A minibinder against the inclusion body protein of Flavobacterium orientale

The binder covered a surface of helices, strands and loops on the inclusion body protein of Flavobacterium orientale, a largely hydrophobic patch bordered by charged residues. All structures and outcomes here are predictions from a model, plausible but never measured.

Target, possibly one domain of the protein: MLPLATIYAKYFGTKGTLKTPKNQAMSYLIKEAVLDDGTEAYWEFNKILVTRGDLLGLSTLSGVAGTNHDVDVTWQNNSGQGNALDSDLVLAVAYEKTSNLTWYAEGIATRDTEAVTLPLPAYWSGLEVHVWMAVVADDDSKYATSQYLGAITLT

Starting binder, 64 residues: NEAADDAEFLERIREVYGGDPREVADQVDQEDLEPDYDELSPEEVDRDIALILRRARLLRRLRR

Structure prediction before any mutation:
């Protein structure tokens, strides 16, 4: 799945001192996002991160199924708090377990737009998808820890 | 294919732990088998992500 490796290379973990971003992400997934219940191993989706860092995330984040296999996402602009800026870019990742396919978009919105519609593929209509939102500075210098919206059944 | 994916993982175990995977399985931690992902293509990294669960299950079977 191309989007995860590319995203991890840019936006995962502390810059430059110990492990590379991609190795930090892989180590995180193996240690934290796999649930082994003694009989089976599966993803704990609420523990999966697509980005990780110290940029302030999105406030009051919510996502719901829209029309035409979309997801309507809203948040409150918190620029001016901490290190958050109006111009911070929003990215989104969606994953559908049955097809084992990932969709993603970088720069689909800015922090100050407070909303975005995710145009997910038509072949996911009626299916449950997992959605994460993240923000990154427009110069790639800072990135937030991603926020999981839960499983959303598309129309 | 799944058999080729399993064989590759078992070979990583042999390379890192220096022994028969079944004999060292109790010592194996999947994190310790990570290659240098900066040397791998994005496709190779994404392939390893897709194999994390399968490899966790394989380790369970080796430890029996």
């Amino acid at each position: 799945m191309l989007p995860l490796a590319t995203i991890y290379a840019k936006y995962f973990g502390t810059k430059g001192t110990l492990k590379t971003p991609k190795n930090q992400a892989m180590s995180y997934l193996i240690k934290e996002a796999v649930l082994d219940d003694g009989t089976e191993a599966y993803w704990e989706f609420n523990k999966i991160l697509v980005t990780r860092g110290d940029l302030l995330g999105l406030s009051t984040l919510s996502g719901v199924a829209g029309t035409n296999h979309d997801v309507d996402v809203t948040w409150q602009n918190n620029s001016g708090q901490g290190n958050a800026l109006d111009s911070d870019l929003v990215l989104a990742v969606a994953y559908e377990k049955t097809s084992n396919l990932t969709w993603y978009a970088e720069g689909i919105a800015t922090r100050d737009t407070e909303a975005v519609t995710l145009p997910l593929p038509a072949y996911w209509s009626g299916l449950e998808v997992h959605v994460w939102m993240a923000v990154v500075a427009d110069d790639d210098s800072k990135y937030a820890t991603s926020q999981y919206l839960g499983a959303i059944t598309l129309t | 294919n799944e058999a080729a994916d399993d064989a590759e993982f078992l070979e990583r175990i042999r390379e890192v732990y220096g022994g028969d995977p079944r004999e060292v399985a109790d010592q194996v931690d999947q994190e310790d088998l990570e290659p240098d992902y900066d040397e791998l293509s994005p496709e190779e990294v994404d392939r390893d992500i897709a194999l994390i669960l399968r490899r966790a299950r394989l380790l369970r079977r080796l430890r029996r």

The binder met this surface with a loop and its third helix. Below, mutated residues are always the binder's.

Round 1. Glu31→Tyr + Tyr37→Phe changed the loop, where Glu31 formed salt bridges with target Lys19 and Lys31, and Tyr37 lay against target Asn23 and Met26. Relative to the running best, this variant was predicted to bind far worse. No reliable complex emerged, leaving lost charge pairing and the missing hydroxyl both as suspects.

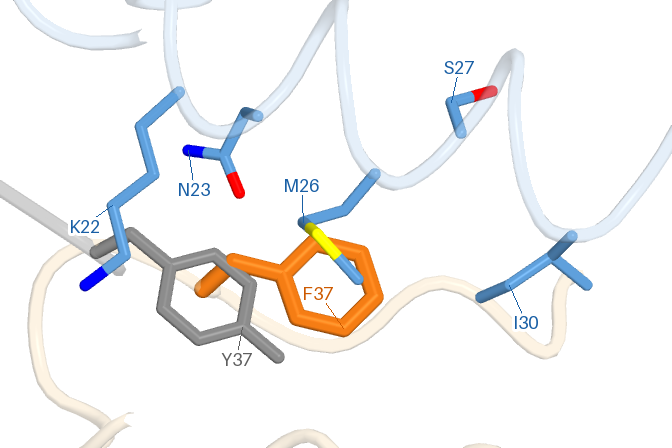
Tyr37→Phe near target Lys22, Asn23 and Met26, with the old side chain gray, the new one orange and target residues blue. Only one of the repeated predictions is pictured each time, with dashes for its possible hydrogen bonds; the text counts only contacts that most of the models share.

Round 2. Pro42→Asp + Asp46→Glu altered helix 3, where Pro42 grazed target Ala5 and Thr6, and Asp46 hydrogen-bonded to the Ala5 backbone. These mutations left predicted binding about as it was. Asp42 paired with target Lys22 and Glu46 added a bond to the Leu4 backbone, but binder Glu31 lost its bridge to target Lys31, perhaps offsetting the gains.

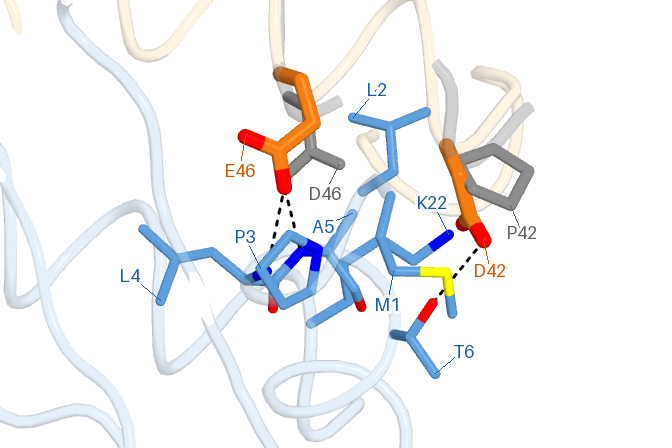
Pro42→Asp + Asp46→Glu near target Leu4, Ala5, Thr6 and Lys22.

Round 3. Glu34→Met replaced a loop residue that lay over target Met26 and Ile30 and hydrogen-bonded to Ser27. Predicted affinity afterwards stood far above that of the running best, and the mutation was kept. Met34 gave up the hydrogen bonding but spanned target Asn23, Met26, Ser27 and Ile30. This greasy helix face probably preferred a flexible hydrophobe to a carboxylate that is costly to desolvate.

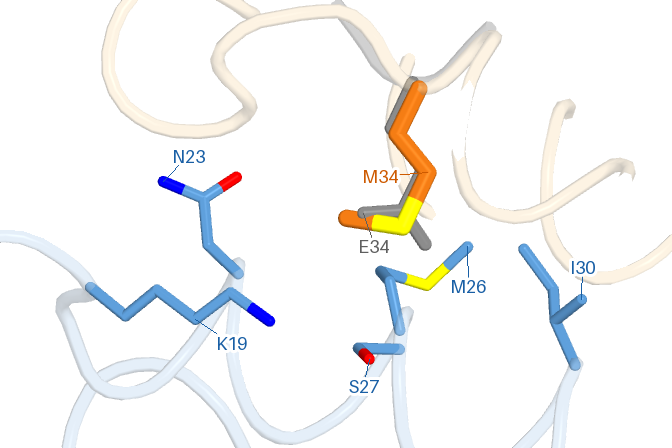
Glu34→Met near target Asn23, Met26, Ser27 and Ile30.

Round 4. Tyr37→Val + Arg60→Ser removed the ring beside target Met26 and a helix 3 salt bridge to target Asp36. The binder bearing them was predicted to underperform the running best badly. Val37 kept a backbone bond to target Lys22 but missed Met26, while Ser60 hardly reached the target. Either shortening could have been responsible.

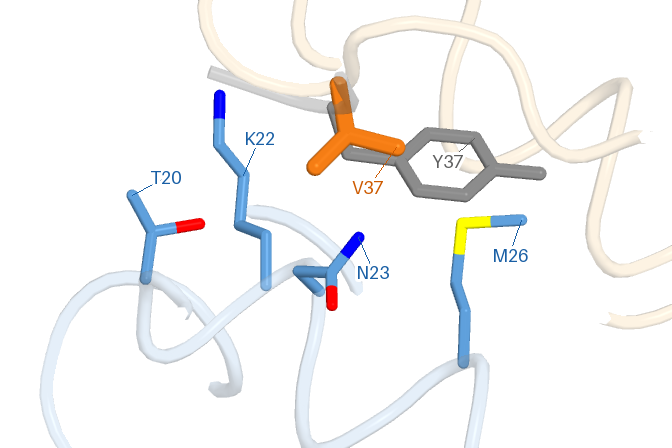
Tyr37→Val near target Lys22, Asn23 and Met26.

Round 5. Asp46→Glu, alone, lengthened a side chain now bonded to the backbone of target Leu4 and Ala5. The variant was expected to bind about the same as the running best. Glu46 preserved that bonding, suggesting that either acid could cap the start of this target helix.

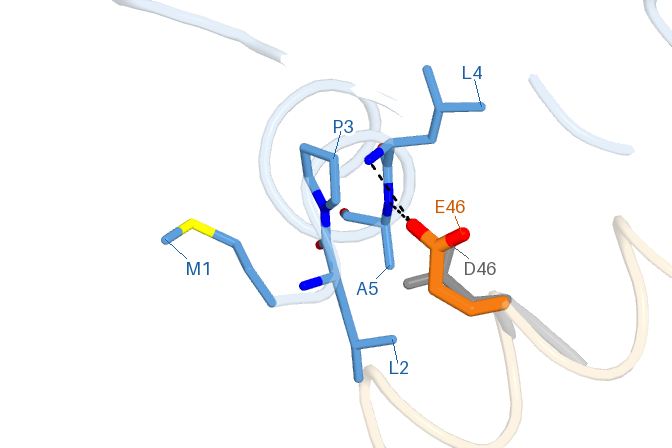
Asp46→Glu near target Leu2, Pro3, Leu4 and Ala5.

Round 6. Tyr37→Val + Ile52→Tyr changed the ring on target Asn23 and Met26, and a helix 3 residue nestled against target Leu29, Ile30 and Trp43. Together they sharply weakened predicted binding. The binder could not be placed with confidence; Tyr52 may have crowded its site, but Val37 alone might have sufficed.

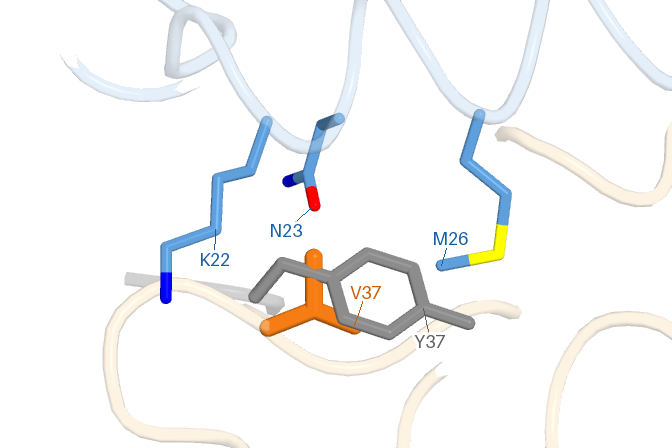
Tyr37→Val near target Lys22, Asn23 and Met26.

Round 7. Asp36→Leu + Leu53→Trp replaced the binder loop's hydrogen-bond partner for target Asn23 and a helix 3 leucine seated among target Val34, Ala41, Tyr42 and Trp43. Expected affinity fell far below that of the running best. With no trustworthy complex, an oversized indole and a lost polar contact were both possible causes.

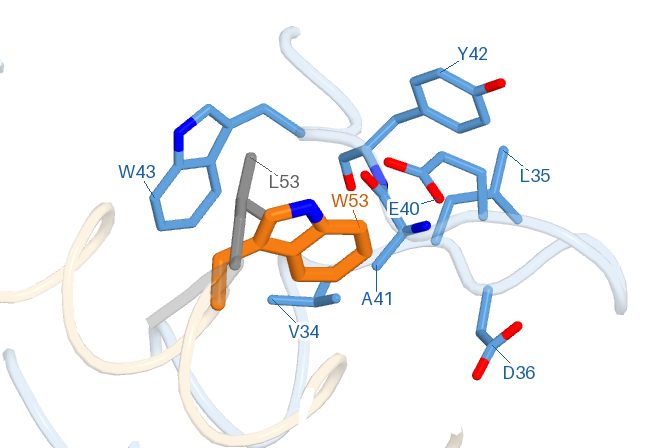
Leu53→Trp, laid onto the earlier design's pose, near target Val34, Ala41, Tyr42 and Trp43.

Round 8. Gln30→Glu + Arg60→Gln changed a loop residue touching target Ile30 and the arginine paired with target Asp36. This binder was predicted to outperform the running best, and both mutations were carried forward. Glu30 only brushed Ile30, while Gln60 lay along the target loop, hydrogen-bonding to Asp36 and the Glu40 backbone. Binder Glu31 also regained its bridge to target Lys31, lost in round 3. A closer polar fit may have helped, though neither mutation was isolated.

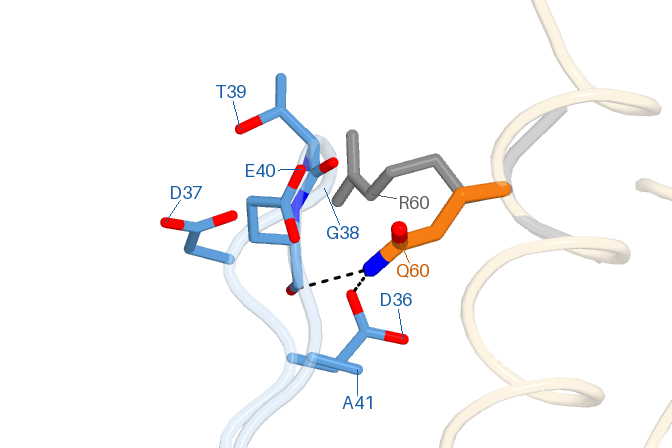
Arg60→Gln near target Asp36, Gly38, Thr39 and Glu40.

Round 9. Val45→Met lengthened a helix 3 residue resting on target Ala5 and Met26. The variant was predicted to bind better than the running best, and the mutation was retained. Met45 additionally reached target Tyr8 and Lys22, apparently filling space between the target helices that valine left empty.

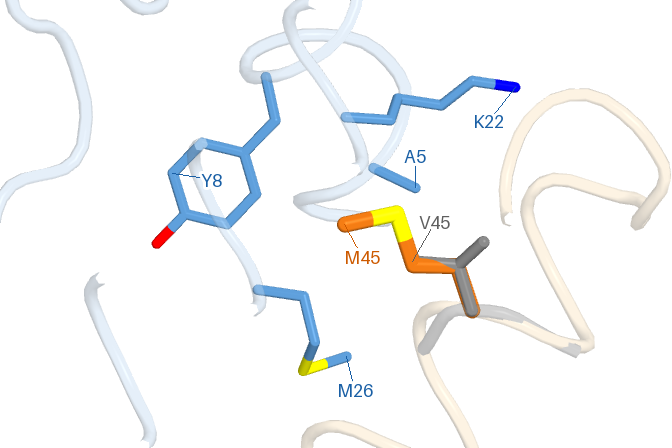
Val45→Met near target Ala5, Tyr8, Lys22 and Met26.

Round 10. Met34→Trp + Arg57→Ala replaced the methionine over target Met26 and Ile30, and a helix 3 arginine that paired with target Glu40 and bonded to the Ala41 backbone. Predicted binding weakened greatly. Trp34 missed target Asn23 and Ser27, Ala57 lost the polar contacts, and binder Gln60 let go of target Glu40. Damage at either site was plausible.

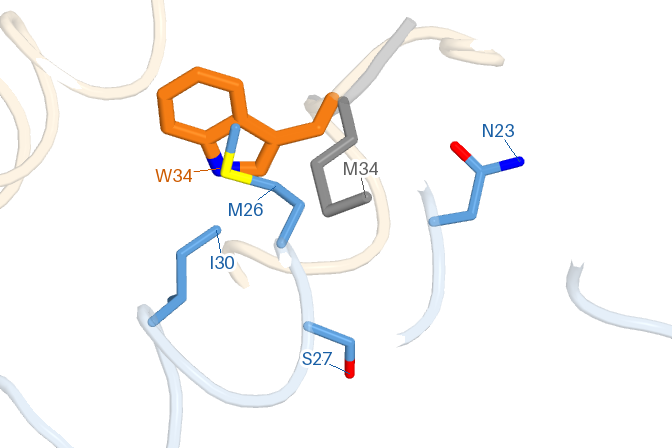
Met34→Trp near target Asn23, Met26, Ser27 and Ile30.

Round 11. Tyr37→Thr, alone, changed the residue whose backbone bonded to target Lys22 and Asn23 and whose ring met Met26. Computed affinity stood far below that of the running best. No convincing complex formed. A small, branched side chain probably could not replace the ring's packing, consistent with both valine rounds.

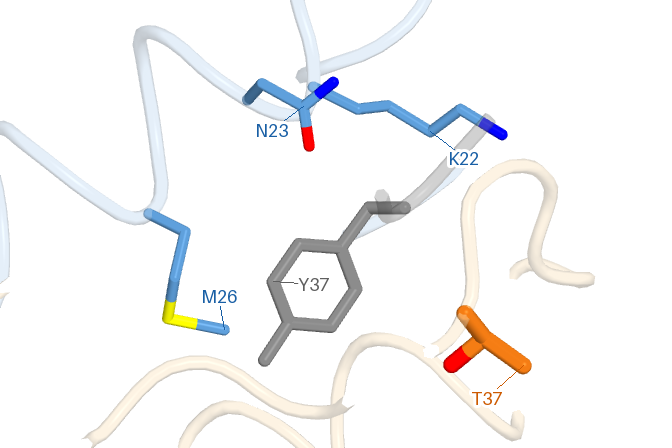
Tyr37→Thr, laid onto the earlier design's pose, near target Lys22, Asn23 and Met26.

Round 12. Asp46→Glu again altered the acid bonded to the backbone of target Leu4 and Ala5, now with Met45 next door. This binder was predicted to underperform the running best. Glu46 still touched target Pro3 and Ala5 but lost the hydrogen bonding. Its extra length seemed tolerable only while that cap survived; the contacts did not explain why the cap failed here.

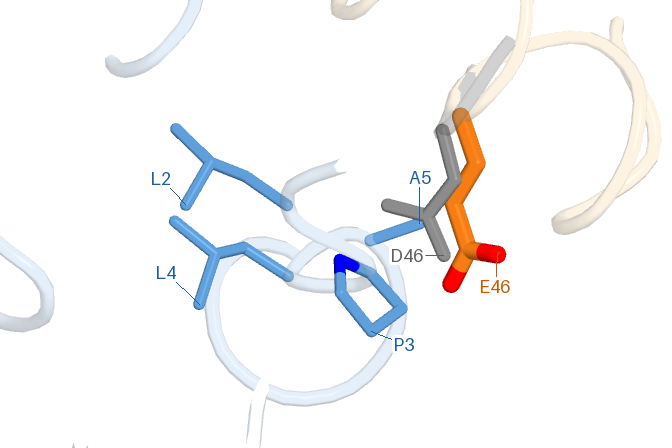
Asp46→Glu near target Pro3, Leu4 and Ala5.

Round 13. Pro42→Asp + Gln60→Leu replaced a proline on target Thr6 and the glutamine bonded to target Asp36 and Glu40. The variant was expected to bind much like the running best. Asp42 again paired with target Lys22, while Leu60 stayed against the loop without hydrogen bonds. Gains and losses may have cancelled, or neither mattered much.

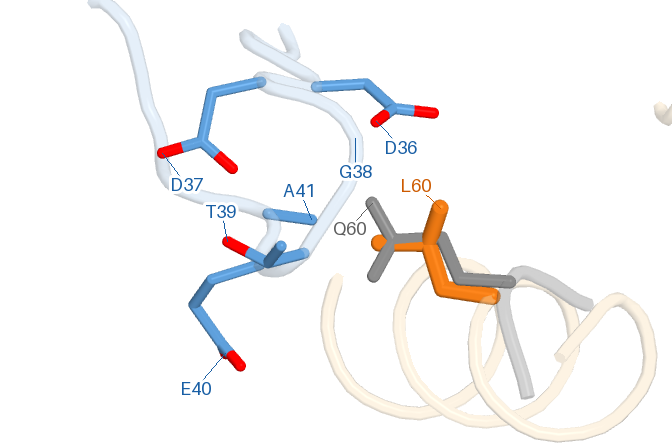
Gln60→Leu near target Asp36, Gly38 and Glu40.

Round 14. Ala50→Phe enlarged a helix 3 residue that scarcely reached target Asn100. It left modelled binding essentially unchanged. The ring settled against Asn100, but a polar residue at the rim presumably offered little hydrophobic reward.

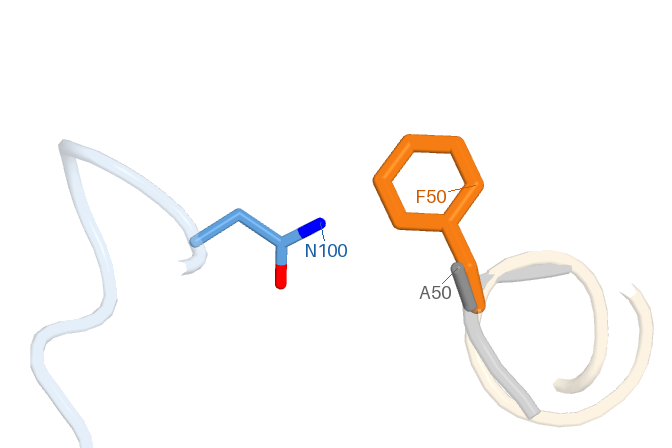
Ala50→Phe near target Asn100.

Round 15. Met34→Asn + Arg57→His changed the residues covering target Met26 and Ile30 and pairing with target Glu40. Predicted affinity dropped far below that of the running best. Both shorter side chains made only glancing contact, probably sacrificing hydrophobic cover and the salt bridge together, so the blame could not be divided.

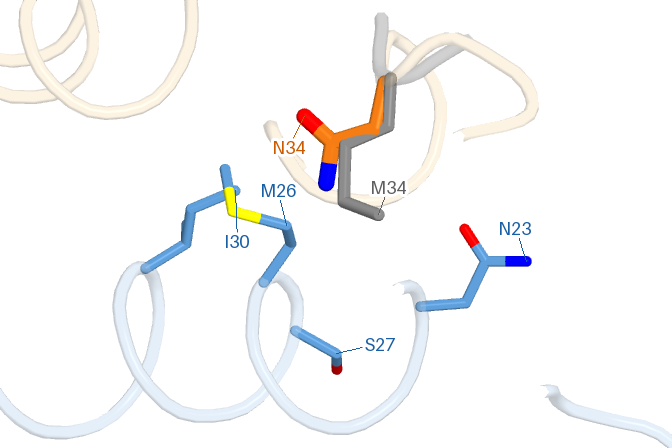
Met34→Asn near target Asn23, Met26, Ser27 and Ile30.

Round 16. Leu53→Tyr, alone, changed the leucine among target Val34, Ala41, Tyr42 and Trp43. This binder was predicted to trail the running best by a wide margin. Tyr53 lost target Val34, and binder Arg57 lost its bond to the target Ala41 backbone. The pocket seemed ill-suited to a large ring, in keeping with round 7.

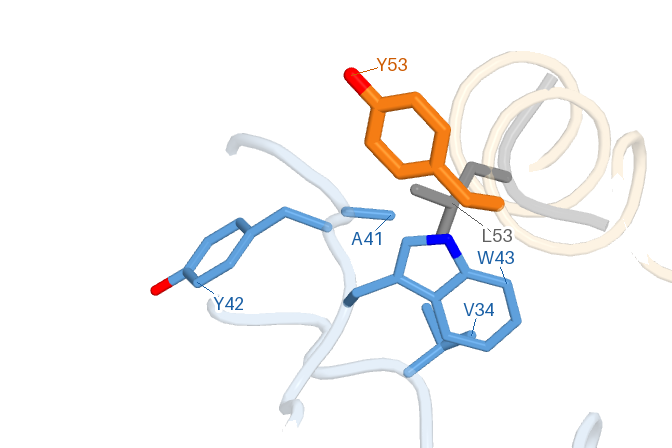
Leu53→Tyr near target Val34, Ala41, Tyr42 and Trp43.

The overall best came from round 9 and carried Gln30→Glu + Glu34→Met + Val45→Met + Arg60→Gln. It had a confidently modelled interface and was predicted to bind far better than the start.

Final binder: NEAADDAEFLERIREVYGGDPREVADQVDEEDLMPDYDELSPEEMDRDIALILRRARLLQRLRR

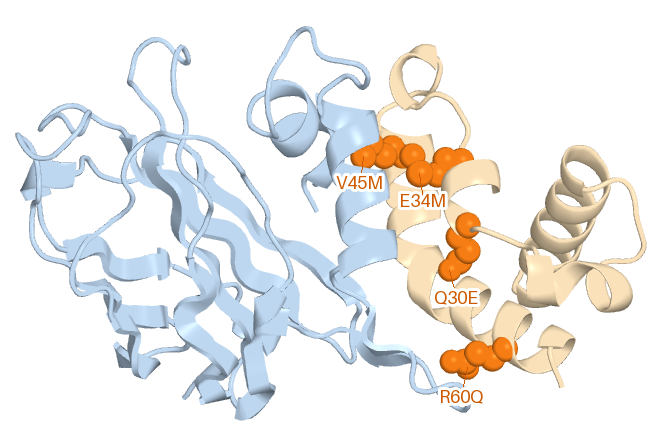
The final complex, target pale blue and binder pale orange, with side chains that differ from the start as orange spheres.

For this target, the predictions favored a hydrophobic core built from binder Met34 over target Met26 and Ile30, Met45 reaching target Tyr8, Tyr37 against target Asn23 and Met26, and Leu53 beside target Val34 and Trp43. Binder Ile49 and Ile52 completed it, though neither was tested alone.

At the edges, they favored aspartate at binder position 46, capping the target's Leu4 and Ala5 backbone. Binder Glu31 facing the target lysines and Arg57 facing target Glu40 looked worth keeping, on evidence from paired mutations only. Position 60 did not appear to need a charge: glutamine served, and leucine was tolerated alongside Asp42.

The predictions argued against small side chains at binder position 37, large aromatics at 53 and, less certainly, moving away from methionine at 34. Extra rim contacts from Asp42 or Phe50 brought no evident gain.